# Reading a minibinder's interface with CapF

## The starting design

The starting design is an 88-residue helical minibinder that lies across strands and loops of its target, a Bacteroidota protein containing the C-terminal domain of the capsular polysaccharide assembling protein CapF. All structures and binding changes here are computer predictions, not measurements.

Target sequence: MKITPLDSFSRDDRGYISEYTHERTGQHLIVFSKAGAVRGGHYHKGLSPSKDPEITILLSGTCTFTWRLAGELDSQSAQVVAPARVEVPPGVWHALYADTDTSFIEMNSLDEHVADTFYEE

Starting binder: MSEEELDEYGEPASTRRGRIVVYLRAAAELVASGGLSRSLKKKIVIFAAKNSRLIKNSELQELAEALSDPERAEEVARRIAERVRRSR

Predicted structure:
Amino acid sequence: MKITPLDSFSRDDRGYISEYTHERTGQHLIVFSKAGAVRGGHYHKGLSPSKDPEITILLSGTCTFTWRLAGELDSQSAQVVAPARVEVPPGVWHALYADTDTSFIEMNSLDEHVADTFYEE
Amino acid sequence: MSEEELDEYGEPASTRRGRIVVYLRAAAELVASGGLSRSLKKKIVIFAAKNSRLIKNSELQELAEALSDPERAEEVARRIAERVRRSR
Repeated sequence: MKITPLDSFSRDDRGYISEYTHERTGQHLIVFSKAGAVRGGHYHKGLSPSKDPEITILLSGTCTFTWRLAGELDSQSAQVVAPARVEVPPGVWHALYADTDTSFIEMNSLDEHVADTFYEE
Repeated sequence: MSEEELDEYGEPASTRRGRIVVYLRAAAELVASGGLSRSLKKKIVIFAAKNSRLIKNSELQELAEALSDPERAEEVARRIAERVRRSR
């Protein structure tokens, strides 16, 4: 799993402006999460090219990612501050805790997401 | 007692389960005594996420939702602890 802060080339009292690379065309998810919400709790297998890796652009707010290899017990956590790019490889279980209200883009369609989302139960 | 029951990280599964049970029961008691804060909410949810092999995703989601209401938070935390205890 790779977390890359995105440089802001404008930051003032109104906020910031940053760029991200649009690596994928088609439909992307827009996700808003209220502070305290949890997203994920799953992993992907790379059946969709858009999940090898999953690419998430955190647009606003702060969240805490928790991740591990699927099947393993020990996990890691890290706080991610917007704006940031997050790559999640196939086989990596992950969950996002919204430290604040957060918005992110995920570079895949809903259909691609549903078709390649698995739970360990 | 043999250590052949160790998980792939060298830790007995029953010991990890015991830690989860103790943590969630302590969290529930603190919540019941009026100690629920934003900081405690995060700690409980992150603890659950870090133990996701033994705490189900449905339980993680339910706990995160319940931690806006101390009575529900206490009840959910105790229920998860009991399920983990019973599973060994």

Binder helix 3 rests on target T64, T66 and Y97, and the following loop meets target R68, W93 and G71 to L73. Helix 4 covers target V38, G41 and Y119, while R16 in helix 2 forms a salt bridge with target D74.

Each variant is compared with its parent, the best design so far. Swaps are always in the binder and carry forward only where stated.

## Helices 3 and 4 and nearby positions

Problem: Is A49V predicted to weaken binding?

Solution: Yes, it is. In helix 3, A49 sits against target T66; with valine, the binder cannot be placed reliably. A branched side chain may be too bulky for this spot.

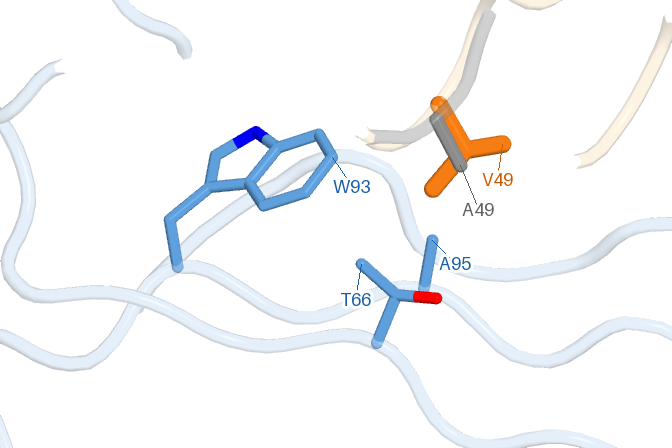
A49V beside target T66, W93 and A95, with the old side chain gray, the new one orange and target residues blue. The close-ups each come from a single predicted structure, whose polar contacts are dashed; only those that persist from model to model count as bonds in the text.

Problem: In choosing designs to keep, should we expect K42R+S52E+N57I to bind worse than the parent?

Solution: Yes, much worse. In the parent, K42 (helix 3) hydrogen-bonds to target T64 and pairs with D99, loop residue S52 hydrogen-bonds to target R68, and N57 (helix 4) lies against target G41 and Y119. Although glutamate could in principle pair with arginine, the variant has no dependable binding mode, and no swap can be singled out.

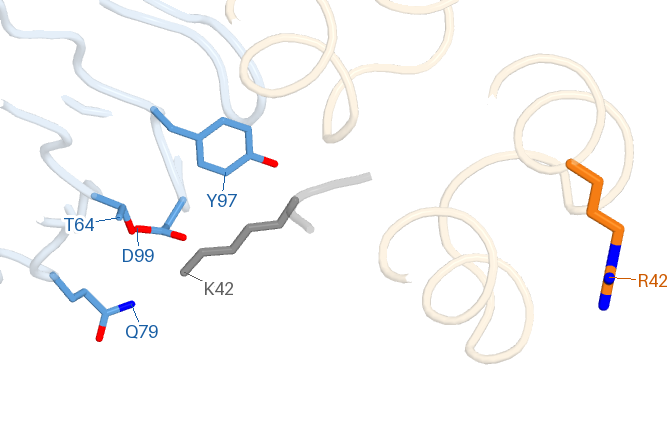
K42R, overlaid on the parent's pose, with target T64, Y97 and D99.

Problem: Would you expect V45F+R53Y to destabilise the complex?

Solution: Yes, probably severely. V45 (helix 3) touches target Y97, while loop residue R53 lies along target R68 to L73 and hydrogen-bonds to the G71 backbone. Tyrosine removes a positive charge next to target R68, yet the variant's placement becomes uncertain. Either ring may fit poorly.

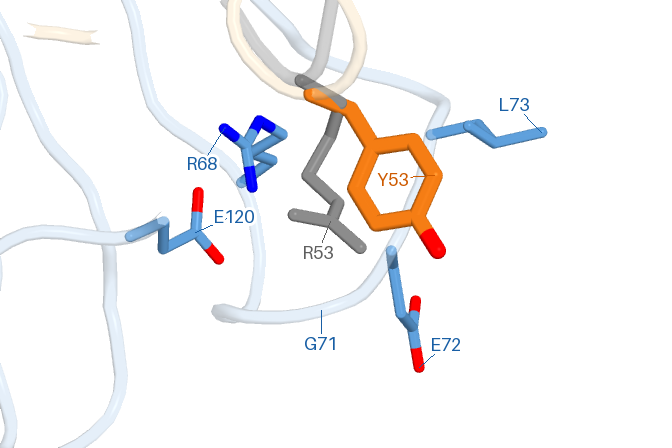
R53Y with target R68, G71, E72 and L73.

Problem: Is any binding benefit predicted from Y9I+L60D?

Solution: None; the pair is a large predicted liability. Y9 (helix 1) makes no lasting contact, whereas L60 (helix 4) rests on target V38. No clear docking emerges. Putting a charge against valine is a plausible cause, though it is not tested alone.

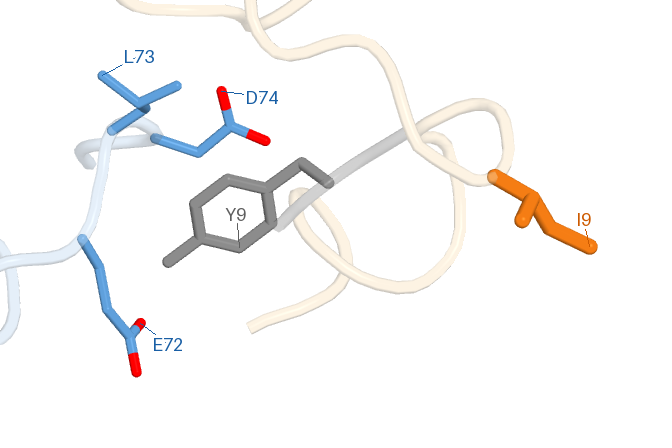
Y9I, overlaid on the parent's pose, with target E72, L73 and D74.

Problem: Suppose S52F+N57A were present. Would you predict a poorer binder?

Solution: Yes, a far poorer one, with no trustworthy pose. Phenylalanine cannot make S52's hydrogen bond to target R68 and may crowd target W93. Alanine also offers less surface than N57 to target G41 and Y119.

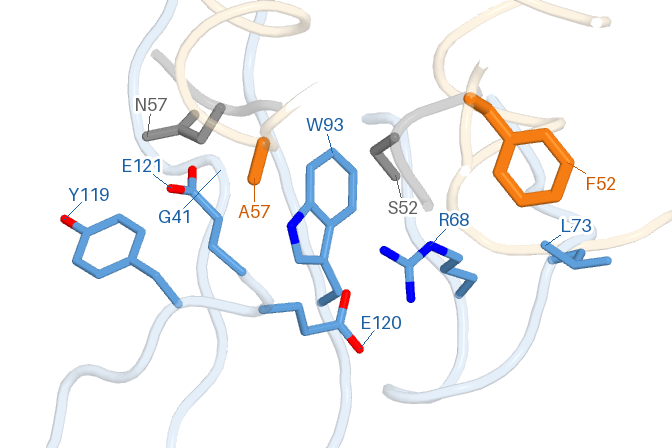
S52F and N57A, overlaid on the parent's pose, with target G41, R68, W93 and Y119.

## The edges of the interface

Problem: Is E8D+Y9W+S52A predicted to weaken binding?

Solution: Yes, greatly, and the binding mode becomes unclear. E8 and Y9 (helix 1) have no regular target partners. Alanine at 52 adds no bulk but lacks the hydroxyl that reaches target R68, suggesting that this bond matters, although the helix 1 swaps could contribute.

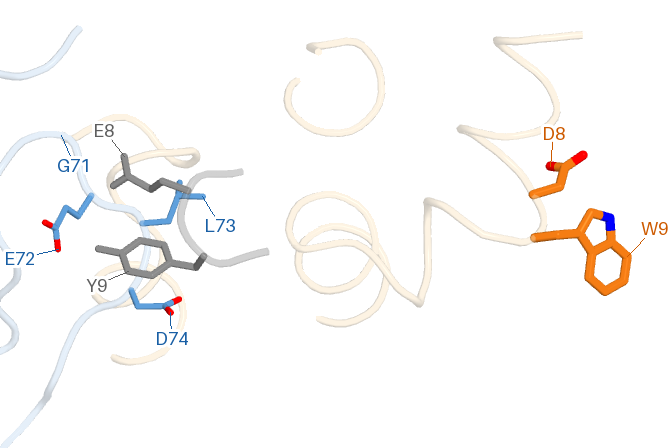
Y9W and E8D, overlaid on the parent's pose, with target G71 to D74.

Problem: Should we expect L54F to bind worse than the parent?

Solution: No, it should bind better. L54, in the loop after helix 3, has no consistent contact, but phenylalanine reaches target L73. The larger ring probably helps by covering this hydrophobic loop residue. This variant becomes the parent.

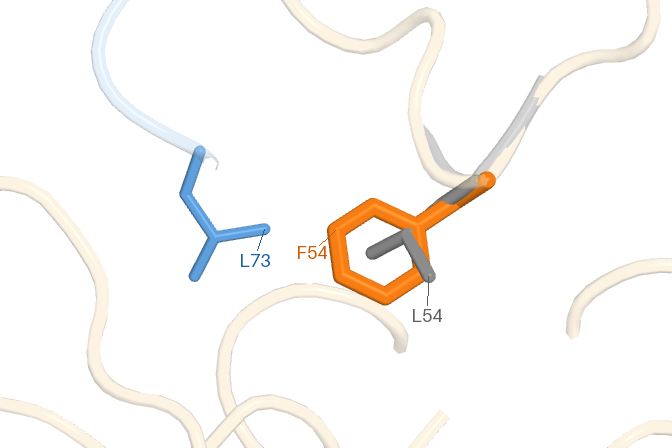
L54F with target L73.

Problem: Would you expect K43R to destabilise the complex?

Solution: Yes, it likely does. Both side chains are positive, and neither engages the target steadily from this helix 3 position, so contacts do not explain the result.

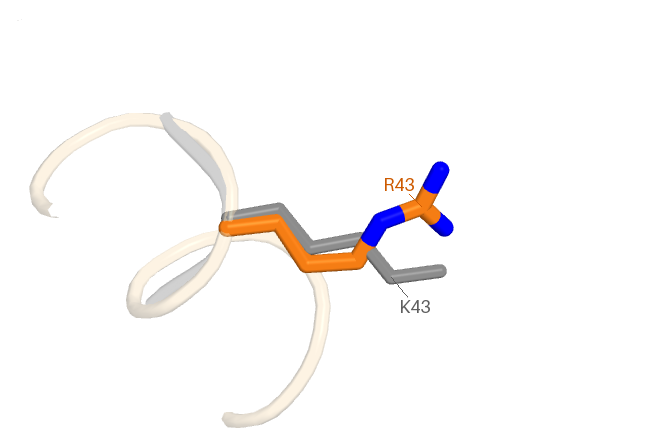
K43R, with no target residue near enough to draw.

## The strand-facing helices and the scaffold around them

Problem: Is any binding benefit predicted from K41N+I46M+A49R?

Solution: None; the predicted cost is large. In the parent's helix 3, K41 grazes target Y97, I46 rests on target T64 and Y97, and A49 meets target T66. The variant cannot be docked with confidence. Crowding at 49 would agree with A49V, but the other swaps may share the blame.

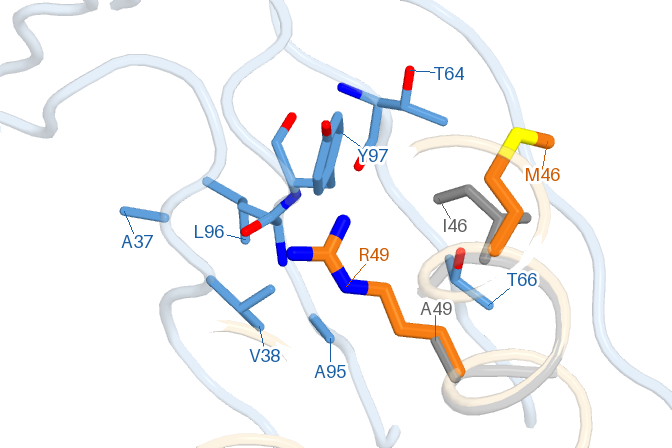
I46M and A49R, overlaid on the parent's pose, with target T64, T66, A95 and Y97.

Problem: Suppose G35A+Q61R+R85K were present. Would you predict a poorer binder?

Solution: Yes, much poorer, with an uncertain placement. Of G35 (loop), Q61 (helix 4) and R85 (helix 5), only Q61 engages the target, touching V38 and hydrogen-bonding to its backbone. The longer, charged arginine may not reproduce that fit.

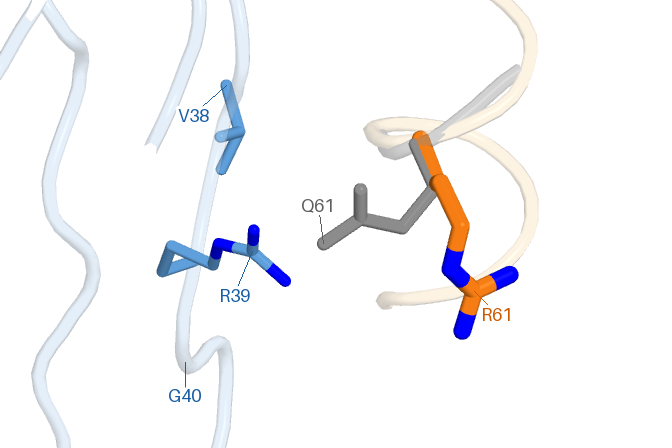
Q61R, overlaid on the parent's pose, with target V38, R39 and G40.

Problem: Is A77L predicted to weaken binding?

Solution: Yes, it is. Neither residue at this helix 5 position keeps contact with the target. The larger leucine might disturb the binder's own fold, but the interface offers no explanation.

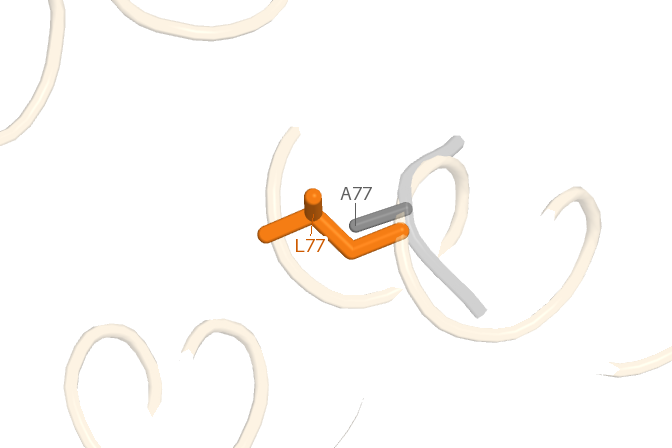
A77L, with no target residue near enough to draw.

Problem: When deciding what to keep, should we expect E5K+L6Y+K41I to bind worse than the parent?

Solution: Yes, far worse, and no reliable pose is found. E5 and L6 (helix 1) have no stable target contacts, and K41 only brushes target Y97. Such slight involvement leaves the loss unexplained.

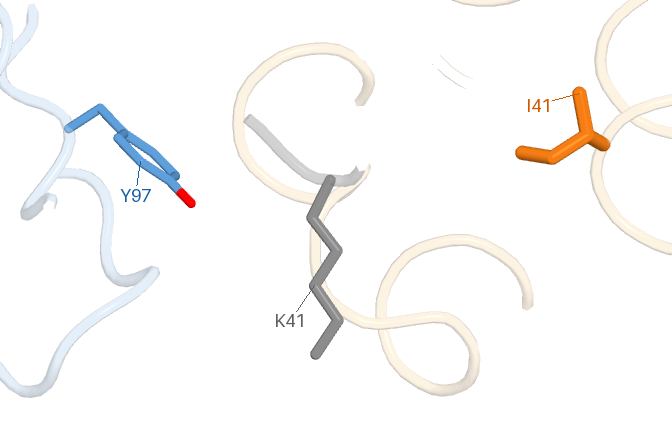
K41I, overlaid on the parent's pose, with target Y97.

Problem: Would you expect K42R+K56L+Q61N to destabilise the complex?

Solution: Yes, likely by a wide margin. R42 keeps the hydrogen bond to target T64 and the salt bridge to D99, but fits less snugly against both. Leucine at loop position 56 loses lysine's contact with target E121. N61, one carbon shorter than glutamine, hardly reaches target V38 and loses the backbone hydrogen bond. These losses may add up.

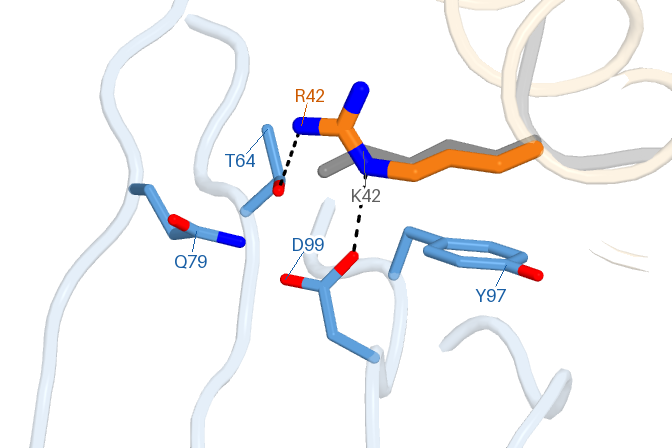
K42R with target T64, Y97 and D99.

Problem: Is any binding benefit predicted from N57L+A64S?

Solution: None; it is a predicted liability. In helix 4, L57 still lies against target G41 and Y119, while S64 trades alanine's contact with target V38 for a hydrogen bond to the target G36 backbone. Binder Q61 also loses its hold on target V38. The new bond apparently does not repay those losses.

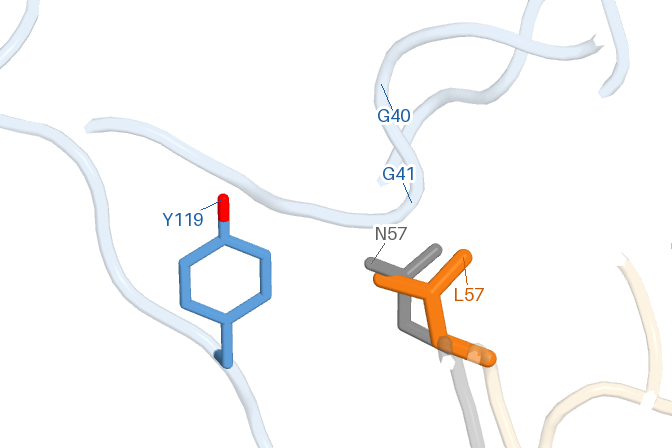
N57L with target G40, G41 and Y119.

Problem: Suppose E5W+E8Q+V45L were present. Would you predict a poorer binder?

Solution: Yes, a much poorer one. Positions 5 and 8 stay out of regular contact. L45 keeps target Y97 and gains target V38, but K42 sits less closely against target D99, and Q61 against target V38. The longer leucine may nudge the binder out of its fit.

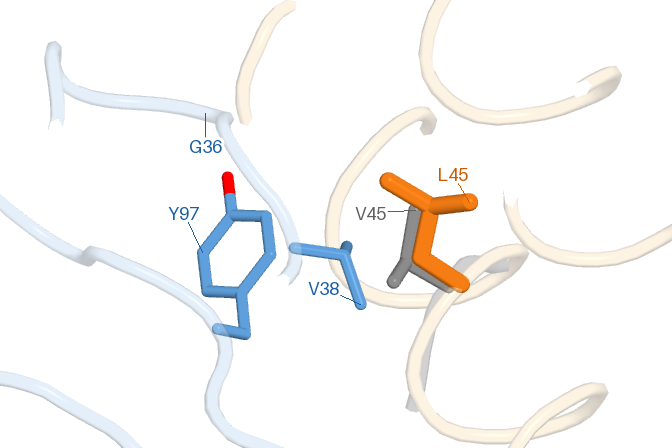
V45L with target G36, V38 and Y97.

Problem: Is K42Y+S52M+L60W predicted to weaken binding?

Solution: Yes, sharply, leaving no well-defined pose. Tyrosine cannot form K42's salt bridge with target D99, methionine lacks S52's hydroxyl for target R68, and tryptophan is much bulkier than L60 against target V38. Any of these could be responsible.

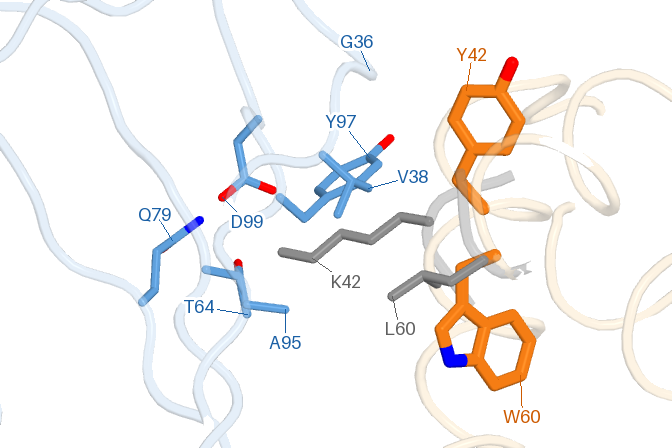
K42Y and L60W, overlaid on the parent's pose, with target V38, T64, Y97 and D99.

## The periphery of helices 1 and 3

Problem: Should we expect P12S+R38P to bind worse than the parent?

Solution: No, it should bind far better. Position 12 (helix 1) has no sustained contact either way, and position 38 (helix 3) only skims target Y97 before and after. Elsewhere, binder R16 gains a hydrogen bond to the target L73 backbone. Proline restricts backbone shape, so removing one and adding another may reposition the helices, though neither swap is isolated. This variant becomes the parent.

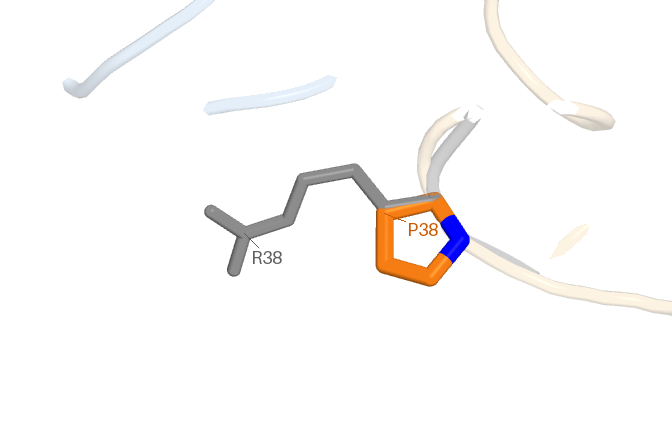
R38P, with no target residue near enough to draw.

Problem: Would you expect D7E+G10A+K43R to destabilise the complex?

Solution: No, the complex is likely stabilised, and all three swaps are kept. None of these positions holds a target contact before or after. Glutamate and alanine suit a helix better than aspartate and glycine, so helix 1 may be steadier. K43R fares worse alone on an earlier parent, and its role here is unknown.

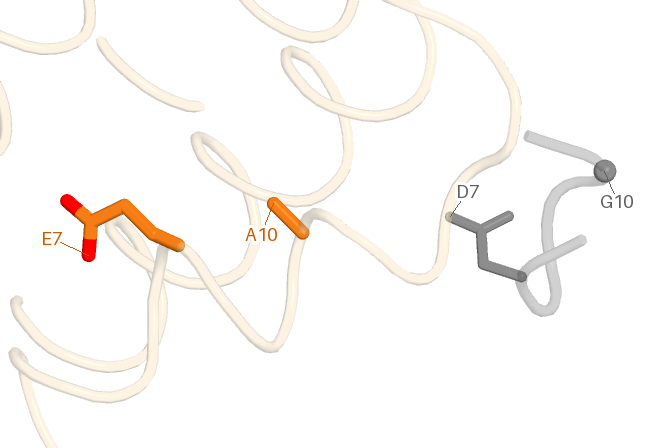
D7E and G10A, with the parent overlaid on the new pose and no target residue near enough to draw.

## What the target wants

The best design carries D7E+G10A+P12S+R38P+K43R+L54F. It is predicted to bind far better than the start, with a confidently modelled interface.

Final binder: MSEEELEEYAESASTRRGRIVVYLRAAAELVASGGLSPSLKKRIVIFAAKNSRFIKNSELQELAEALSDPERAEEVARRIAERVRRSR

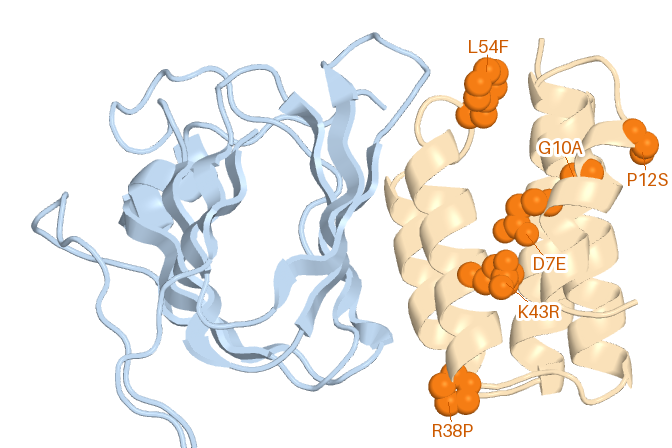
The final complex, with the target pale blue, the binder pale orange and changed side chains as orange spheres.

Along the target's strands, the predictions favor a close fit from modest side chains: binder A49 against T66, V45 and I46 against Y97, and L60 and A64 against V38. They favor keeping the polar anchors too: binder K42 for target T64 and D99, S52 for target R68, and Q61 for the target V38 backbone. Binder N57 remains against target G41 and Y119. Most of these preferences are tentative, because the swaps come in groups.

At the target's G71 to D74 loop, the predictions favor an aromatic ring at binder position 54 to cover L73, alongside R53 and R16, which hydrogen-bond to the loop's backbone. They also favor changes with little direct contact that may tune the binder's helices.

They weigh against extra bulk at binder positions 45 and 49, charge or a large ring at 60, losing the hydroxyl at 52, and gaining a new contact at the expense of those around target V38.